Designing a minibinder for a DUF86 domain-containing protein

A methionine lies at the heart of this site, within reach of both a phenylalanine and an alanine of the starting binder. It belongs to the target, a bacterial DUF86 domain-containing protein, which presents a largely helical surface of nonpolar side chains bordered by charges. The binder is a helical protein of 70 residues. All structures and binding effects described here are predicted by computation, and none is measured.

Target sequence: MRDYKLYLSDILESAKKILDYTKNITYDEFMLDSKTIDAVVRNLEIIGEAANKIPEKITALYPEIPWRSMIGMRNLLVHEYFGVSIKIIWETIKRDIPDLIKKIENINL

Starting binder: DESEDEFWARVRREAIAEGRELAAEKTSPDAEEIKAELLEIIDKLERNPNNFMQFDLAHLLSLIRALEAQ

Predicted starting complex, target first:
Amino acid sequence: MRDYKLYLSDILESAKKILDYTKNITYDEFMLDSKTIDAVVRNLEIIGEAANKIPEKITALYPEIPWRSMIGMRNLLVHEYFGVSIKIIWETIKRDIPDLIKKIENINL
Amino acid sequence: DESEDEFWARVRREAIAEGRELAAEKTSPDAEEIKAELLEIIDKLERNPNNFMQFDLAHLLSLIRALEAQ
Repeated sequence: MRDYKLYLSDILESAKKILDYTKNITYDEFMLDSKTIDAVVRNLEIIGEAANKIPEKITALYPEIPWRSMIGMRNLLVHEYFGVSIKIIWETIKRDIPDLIKKIENINL
Repeated sequence: DESEDEFWARVRREAIAEGRELAAEKTSPDAEEIKAELLEIIDKLERNPNNFMQFDLAHLLSLIRALEAQ
């Protein structure tokens, strides 16, 4: 068992939490729900931290996964660019998170 | 009044243009790593103009803000 599989599991768990927290709500509801926003942001931070710990020899095997951008998303969140940042977070949840889950699940854990 | 697709196409286009302008403007040695990463992600976004990941756009915007701080 390689330590990186624990980090992959962390990514998967946090991505699934993001989907669970935001299912059945609209963008307008999300924008006004600071508690849900905070929970999503926290899980995006966990995803970026875990991605940063995965060795390059592993990430190079899966170039379809945006490892560096997952790390970079964390930096956007800490700098609080919310006019555009909230809309980007929402689109990431709707478009990229389901795709990330599929890609991580295809890695033989 | 703008469609969602038109909005994201505009955000992408403007972010790329702003990123390139900042990369040309910032000459500090401290900015070089940020500039290299920013130009790399711009190239990735330009290769996939109609099918880009929001993770990548967010990454570009974060690098623009980091470069502005230099």

Each mutant is made from the best design so far, initially the starting binder, and compared with it. Changed residues always belong to the binder, and the partners they touch belong to the target.

1. What happens with leucine in place of Phe7, methionine in place of Ala58 and proline in place of Ser62? Phe7 rests on target Lys87 and Ala58 on Met73, while Ser62 hydrogen-bonds to the Gly72 backbone and touches Asn75 and Leu76. Result: The mutant is predicted to impair binding and is dropped. It cannot be placed reliably on the target. Proline may distort the third helix, or methionine may crowd the interface, but neither is tested alone.

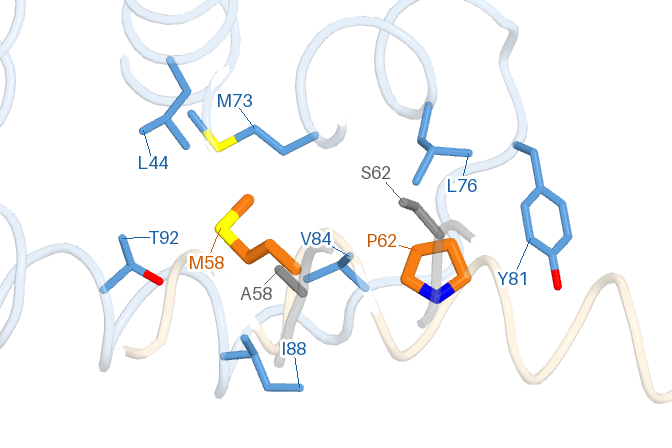
Methionine in place of Ala58 and proline in place of Ser62 near target Met73, Leu76 and Ile88, with old side chains gray, new ones orange and target residues blue. Only one of the repeated predictions is pictured each time, with dashes for its possible hydrogen bonds; the text goes by what most predictions agree on, which may be fewer bonds.

2. How does the binder fare with tyrosine in place of Glu37 and leucine in place of Ile41? These second-helix residues only graze target Arg68 and Ser69, respectively. Result: The predicted effect is negative, so the starting design stays. Tyr37 lies against Arg68 and Leu41 still skims Ser69, but the binder's Phe55 loses touch with Ser69. A gain at the edge may come at the cost of the central fit.

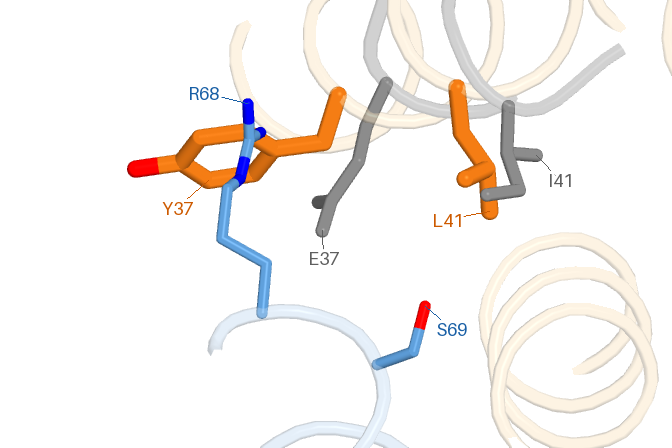
Tyrosine in place of Glu37 and leucine in place of Ile41, with target Arg68 and Ser69.

3. What does tyrosine in place of Arg65 do? This third-helix arginine just brushes target Tyr81. Result: Predicted binding is about the same, and the change is not kept. The ring meets target His79, while the salt bridge from binder Glu40 to target Arg68 disappears. The gain and loss may cancel, or both may matter little.

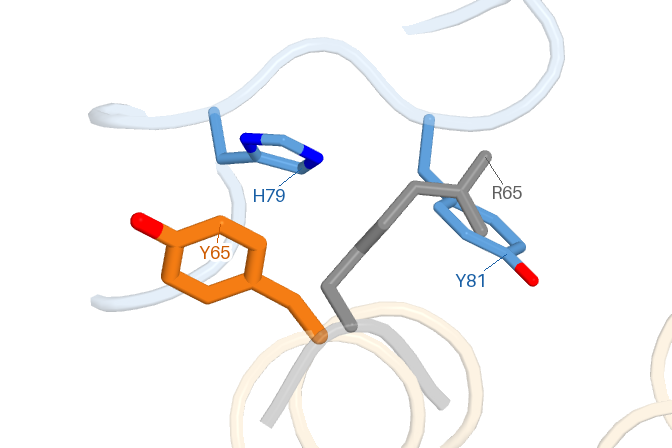
Tyrosine in place of Arg65, with target His79 and Tyr81.

4. What follows from alanine in place of Met53 and glutamate in place of Ala58? Met53, in a loop, touches target Pro66 and Asp96, and Ala58 sits against Met73. Result: By the model, this mutant is far less likely to bind, and it is discarded. No dependable arrangement of the complex emerges. Trimming the methionine removes nonpolar surface, and glutamate brings a charge to a greasy patch, so either could be responsible.

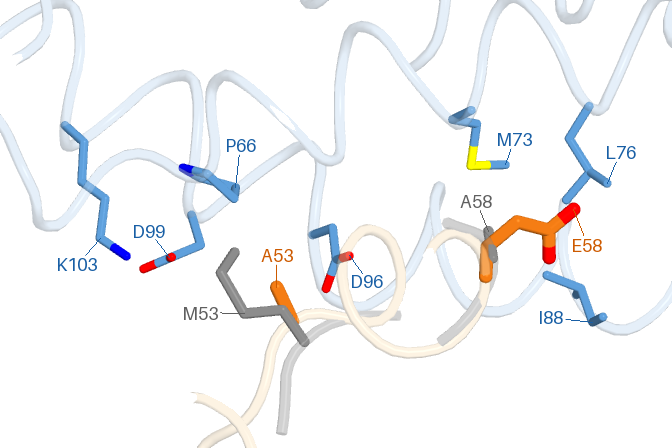
Alanine in place of Met53 and glutamate in place of Ala58, near target Pro66, Met73 and Asp96.

5. What is the effect of glutamate in place of Phe55? The ring, early in the third helix, nestles among target Pro66, Ser69, Met70, Met73, Thr92, Asp96, Ile97 and Leu100, and the residue's backbone hydrogen-bonds to Asp96. Result: This change is predicted to impair binding severely and is dropped. The binder's position becomes uncertain. A carboxylate probably cannot replace the ring in a mostly nonpolar pocket, where it would shed water and sit beside another acid.

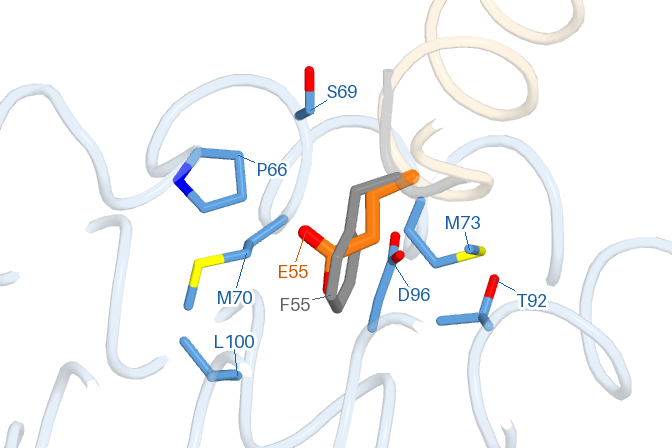
Glutamate in place of Phe55, laid onto the earlier design's pose among target Pro66, Met70, Met73, Asp96 and Leu100.

6. Does asparagine in place of Gln54 make a difference? The glutamine lies along target Glu91 and Thr92, with a backbone hydrogen bond to Asp96. Result: The mutant is less likely to bind, by the model, and is not kept. Its docking is unresolved. Asparagine retains the amide but is one carbon shorter and less suited to helices, so reach or local backbone shape may matter here.

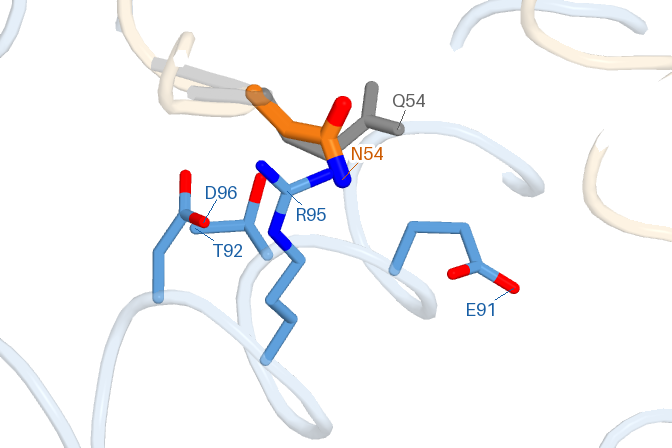
Asparagine in place of Gln54, with target Glu91, Thr92, Arg95 and Asp96.

7. What comes of methionine in place of Glu4 and lysine in place of Glu37? Glu4, in the first helix, sits near the like charge of target Glu91, and Glu37 lightly touches Arg68. Result: The predicted effect is negative, leaving the starting design ahead. There is no trustworthy complex to inspect. Repulsion between Lys37 and target Arg68 is plausible, though losing Glu4 could also contribute.

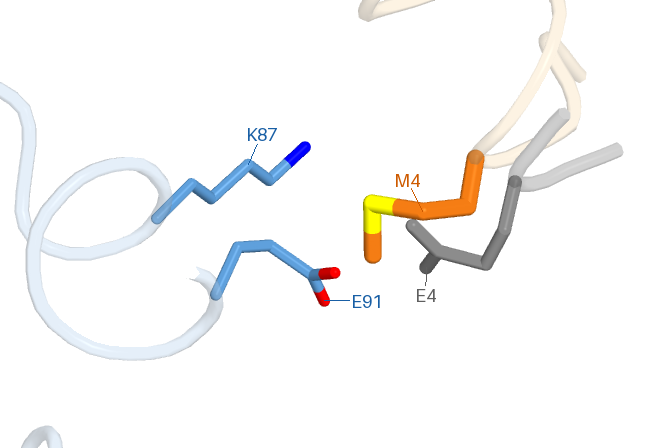
Methionine in place of Glu4, with target Lys87 and Glu91.

8. How does the design respond to lysine in place of Glu40 and valine in place of Ile41? Glu40 forms a salt bridge with target Arg68, and Ile41 grazes Ser69. Result: The model sees essentially no change in binding, and the mutant is set aside. Neither new residue keeps a lasting contact with the target. The salt bridge appears dispensable, perhaps because water competes well for charges at the rim.

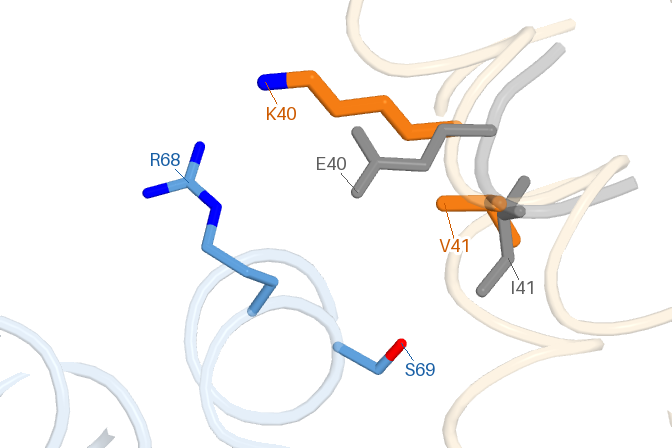
Lysine in place of Glu40 and valine in place of Ile41, with target Arg68 and Ser69.

9. What happens with tyrosine in place of Phe7 and tryptophan in place of Arg65? Phe7 leans on target Lys87, and Arg65 makes only slight contact with Tyr81. Result: The pair is predicted to improve binding, and this becomes the best design so far. Tyr7 stays on Lys87 and Trp65 reaches target His79 and Phe82, although binder Ser62 loses its hydrogen bond to Gly72. Broader aromatic contact may help, as may a more polar ring beside the lysine, but the credit cannot be divided.

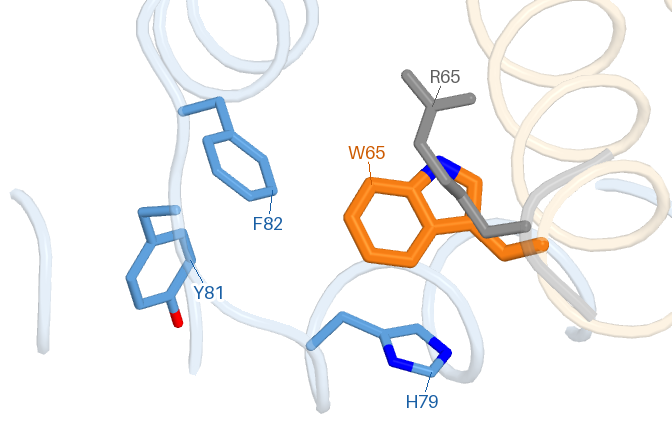
Tryptophan in place of Arg65, with target His79, Tyr81 and Phe82.

10. What does glutamine in place of Trp8 do? This first-helix tryptophan spans target Lys87, Ile88 and Glu91. Result: The predicted effect is positive, and the change is carried forward. Gln8 touches only Glu91, but binder Tyr7 gains a hydrogen bond to target Ser85, Gln54 settles against Asp96, and Leu57 meets Ile88. Binder Glu37 and Glu40 lose their contacts with target Arg68. In this setting, the smaller residue may let the helices seat differently.

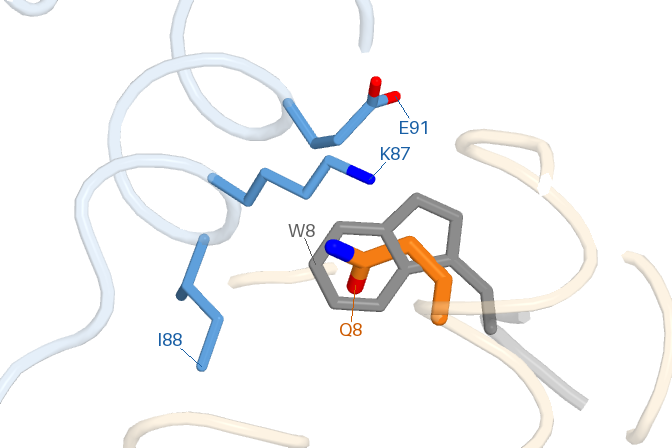
Glutamine in place of Trp8, with target Lys87, Ile88 and Glu91.

11. What follows from tryptophan in place of Gln8, leucine in place of Arg12 and arginine in place of Trp65? Gln8 touches target Glu91, Trp65 rests on His79, and Arg12 has no consistent partner. Result: By the model, the mutant is more likely to bind, making it the best design so far. Trp8 again covers Lys87, Ile88 and Glu91, and Arg65 now forms a salt bridge with target Glu80, while Tyr7 loses its bond to Ser85. Leu12 makes no regular target contact, so any benefit from it is probably indirect. No single change can claim the gain.

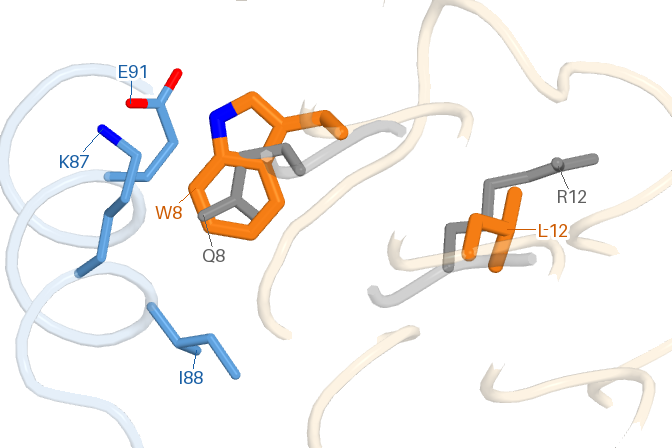
Tryptophan in place of Gln8 and leucine in place of Arg12, with target Lys87, Ile88 and Glu91.

12. How does the binder fare with phenylalanine in place of Gln54 and leucine in place of His59? Gln54 touches target Glu91, Thr92 and Asp96, while His59 lies against Arg68, Ser69 and Gly72 and hydrogen-bonds to Ser69. Result: These changes are predicted to impair binding and are dropped. Phe54 keeps the backbone bond to Asp96 and reaches Arg95, but Leu59 loses Gly72 and the Ser69 hydrogen bond. Binder Glu37 regains target Arg68, while Leu61 and Ser62 leave Leu76. The missing polar contact and looser third helix may explain the decline.

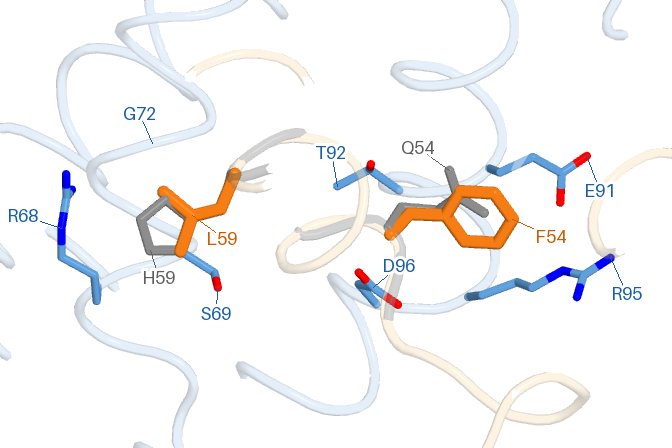
Phenylalanine in place of Gln54 and leucine in place of His59, with target Ser69, Gly72, Glu91 and Arg95.

13. What is the effect of tyrosine in place of His59 and methionine in place of Leu61? His59 hydrogen-bonds to target Ser69 between Arg68 and Gly72, and Leu61 touches Leu76. Result: The predicted effect is strongly negative, and neither change is kept. Tyr59 stays by Ser69 and Gly72 without the hydrogen bond, and Met61 shifts to Ile88. Binder Glu40 regains its salt bridge to target Arg68, but Phe55 parts from Ser69 and Ala58 from Met73. The longer side chains may lever the helix out of position.

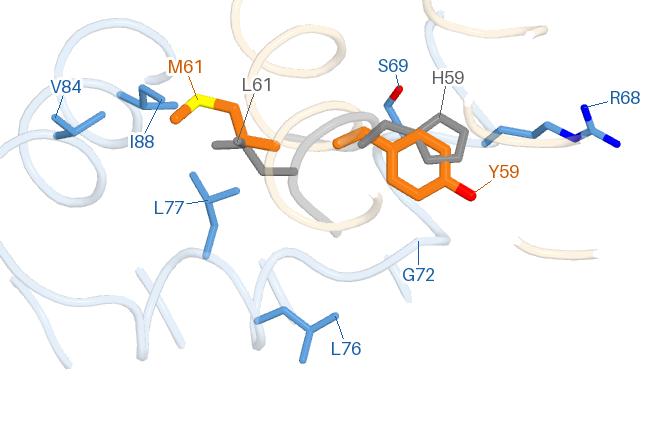
Tyrosine in place of His59 and methionine in place of Leu61, with target Ser69, Gly72, Leu76 and Ile88.

14. What comes of glutamate in place of Gln54, lysine in place of Ala58 and tyrosine in place of Arg65? Gln54 lies by target Glu91, Thr92 and Asp96, Ala58 meets Met73, and Arg65 pairs with Glu80. Result: The model makes this mutant much less likely to bind, so it is discarded. It finds no convincing position on the target. An acid among acids, a long charged chain against methionine and a lost salt bridge are all possible causes.

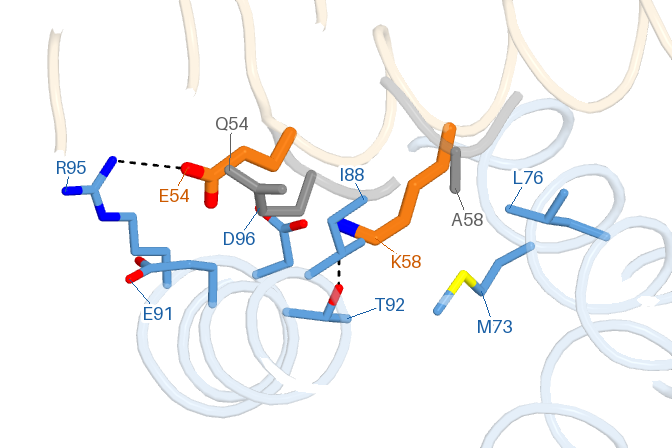
Glutamate in place of Gln54 and lysine in place of Ala58, near target Met73, Glu91 and Asp96.

15. What happens with glutamine in place of Asn51, histidine in place of Gln54 and serine in place of Phe55? Asn51, in the loop, skims target Arg95, and Gln54 runs along Glu91, Thr92 and Asp96. Phe55 fills its pocket, where it now also reaches Leu44. Result: Binding is predicted to be greatly impaired, and the mutant is dropped. The complex is too uncertain to read. Serine would leave the pocket largely empty, a likely cause, though the other changes may add to it.

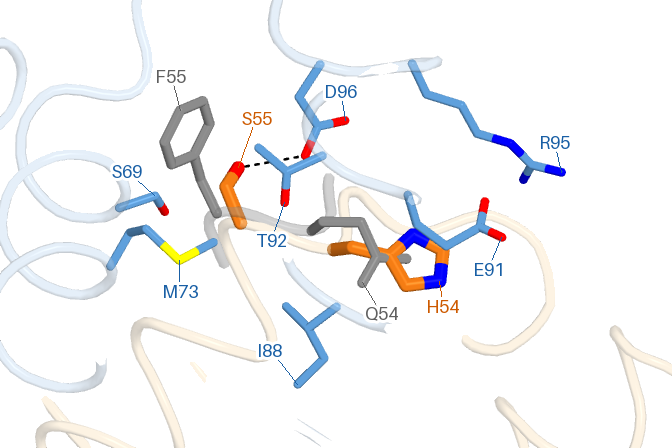
Histidine in place of Gln54 and serine in place of Phe55, near target Met73, Glu91, Thr92 and Asp96.

16. What does proline in place of Leu57 do? This third-helix leucine rests against target Ile88. Result: The predicted effect is sharply negative, so leucine stays. The model cannot settle on a placement. Proline lacks a backbone amide hydrogen and leucine's reach, so it probably disturbs both the helix and the nonpolar contact.

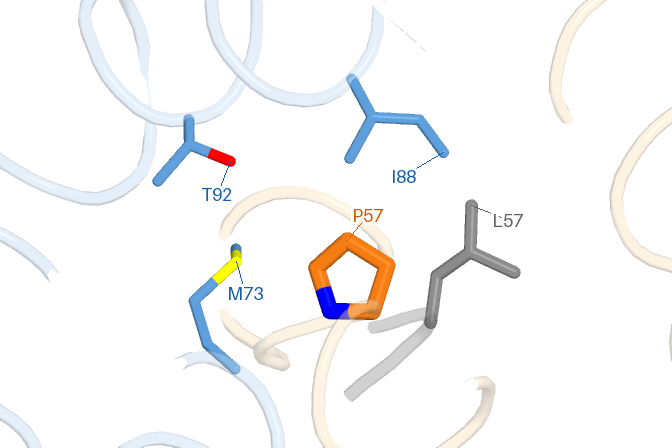
Proline in place of Leu57, laid onto the earlier design's pose near target Met73, Ile88 and Thr92.

17. How does the design respond to isoleucine in place of Gln54 and tryptophan in place of Phe55? Gln54 touches target Glu91, Thr92 and Asp96, and Phe55 occupies the pocket lined by Met70, Met73, Ile97 and Leu100. Result: This mutant is far less likely to bind, by the model, and is not kept. Both backbone bonds to Asp96 survive, and target Arg95 gains contact with Ile54 and a backbone hydrogen bond from binder Phe52. Trp55 keeps the pocket contacts except Leu100. The larger ring may fit poorly, but the contacts do not explain so large a fall.

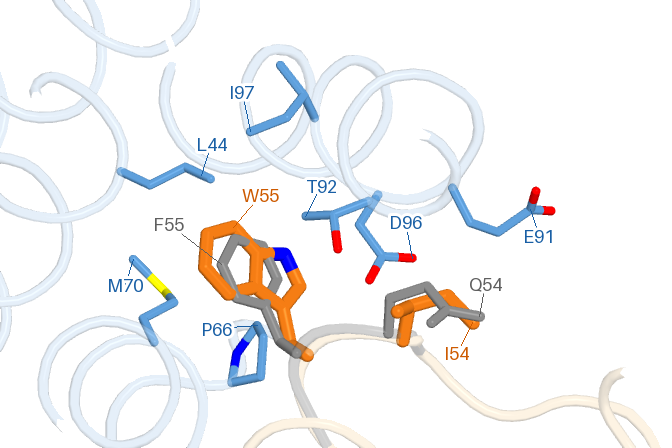
Isoleucine in place of Gln54 and tryptophan in place of Phe55, with target Leu44, Met70, Glu91, Asp96 and Ile97.

The best design overall is mutant 11, which is far more likely to bind than the start, by the model, and has a confidently predicted interface. Its only net changes are tyrosine in place of Phe7 and leucine in place of Arg12.

Final binder: DESEDEYWARVLREAIAEGRELAAEKTSPDAEEIKAELLEIIDKLERNPNNFMQFDLAHLLSLIRALEAQ

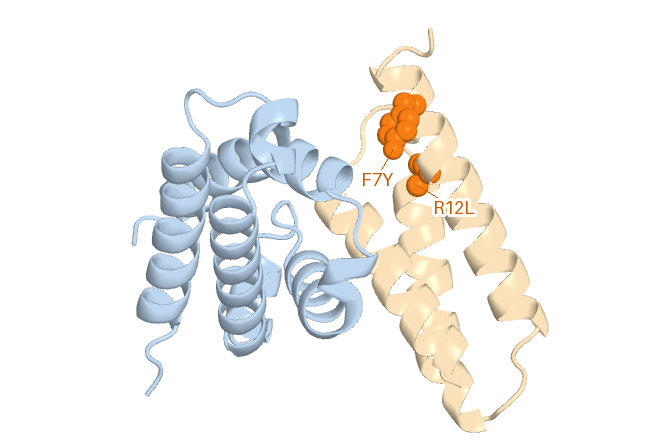
The whole final complex, with the target pale blue, the binder pale orange and the side chains that differ from the start as orange spheres.

What does this target want from a binder? The predictions favor an intact third helix with phenylalanine at binder position 55, filling the target pocket of Leu44, Pro66, Met70, Met73, Ile97 and Leu100. Beside it they favor glutamine at 54, with the backbones of both residues bonded to target Asp96. The best design also has a small alanine at 58 against target Met73, leucines at 57 and 61 against Ile88 and Leu76, and histidine at 59 hydrogen-bonded to Ser69, although positions 58, 59 and 61 are only tested alongside other changes.

The rim allows more variety. The favored combination puts binder Tyr7 and Trp8 by target Lys87, Leu12 away from direct contact, and Arg65 against target Glu80. Glutamine at 8 and tryptophan at 65 also appear in improved designs, and the salt bridge from binder Glu40 seems optional. The predictions argue against proline in the third helix, charged or small polar residues at 55, long or charged ones at 58, and trading the central fit for extra contacts at the edge.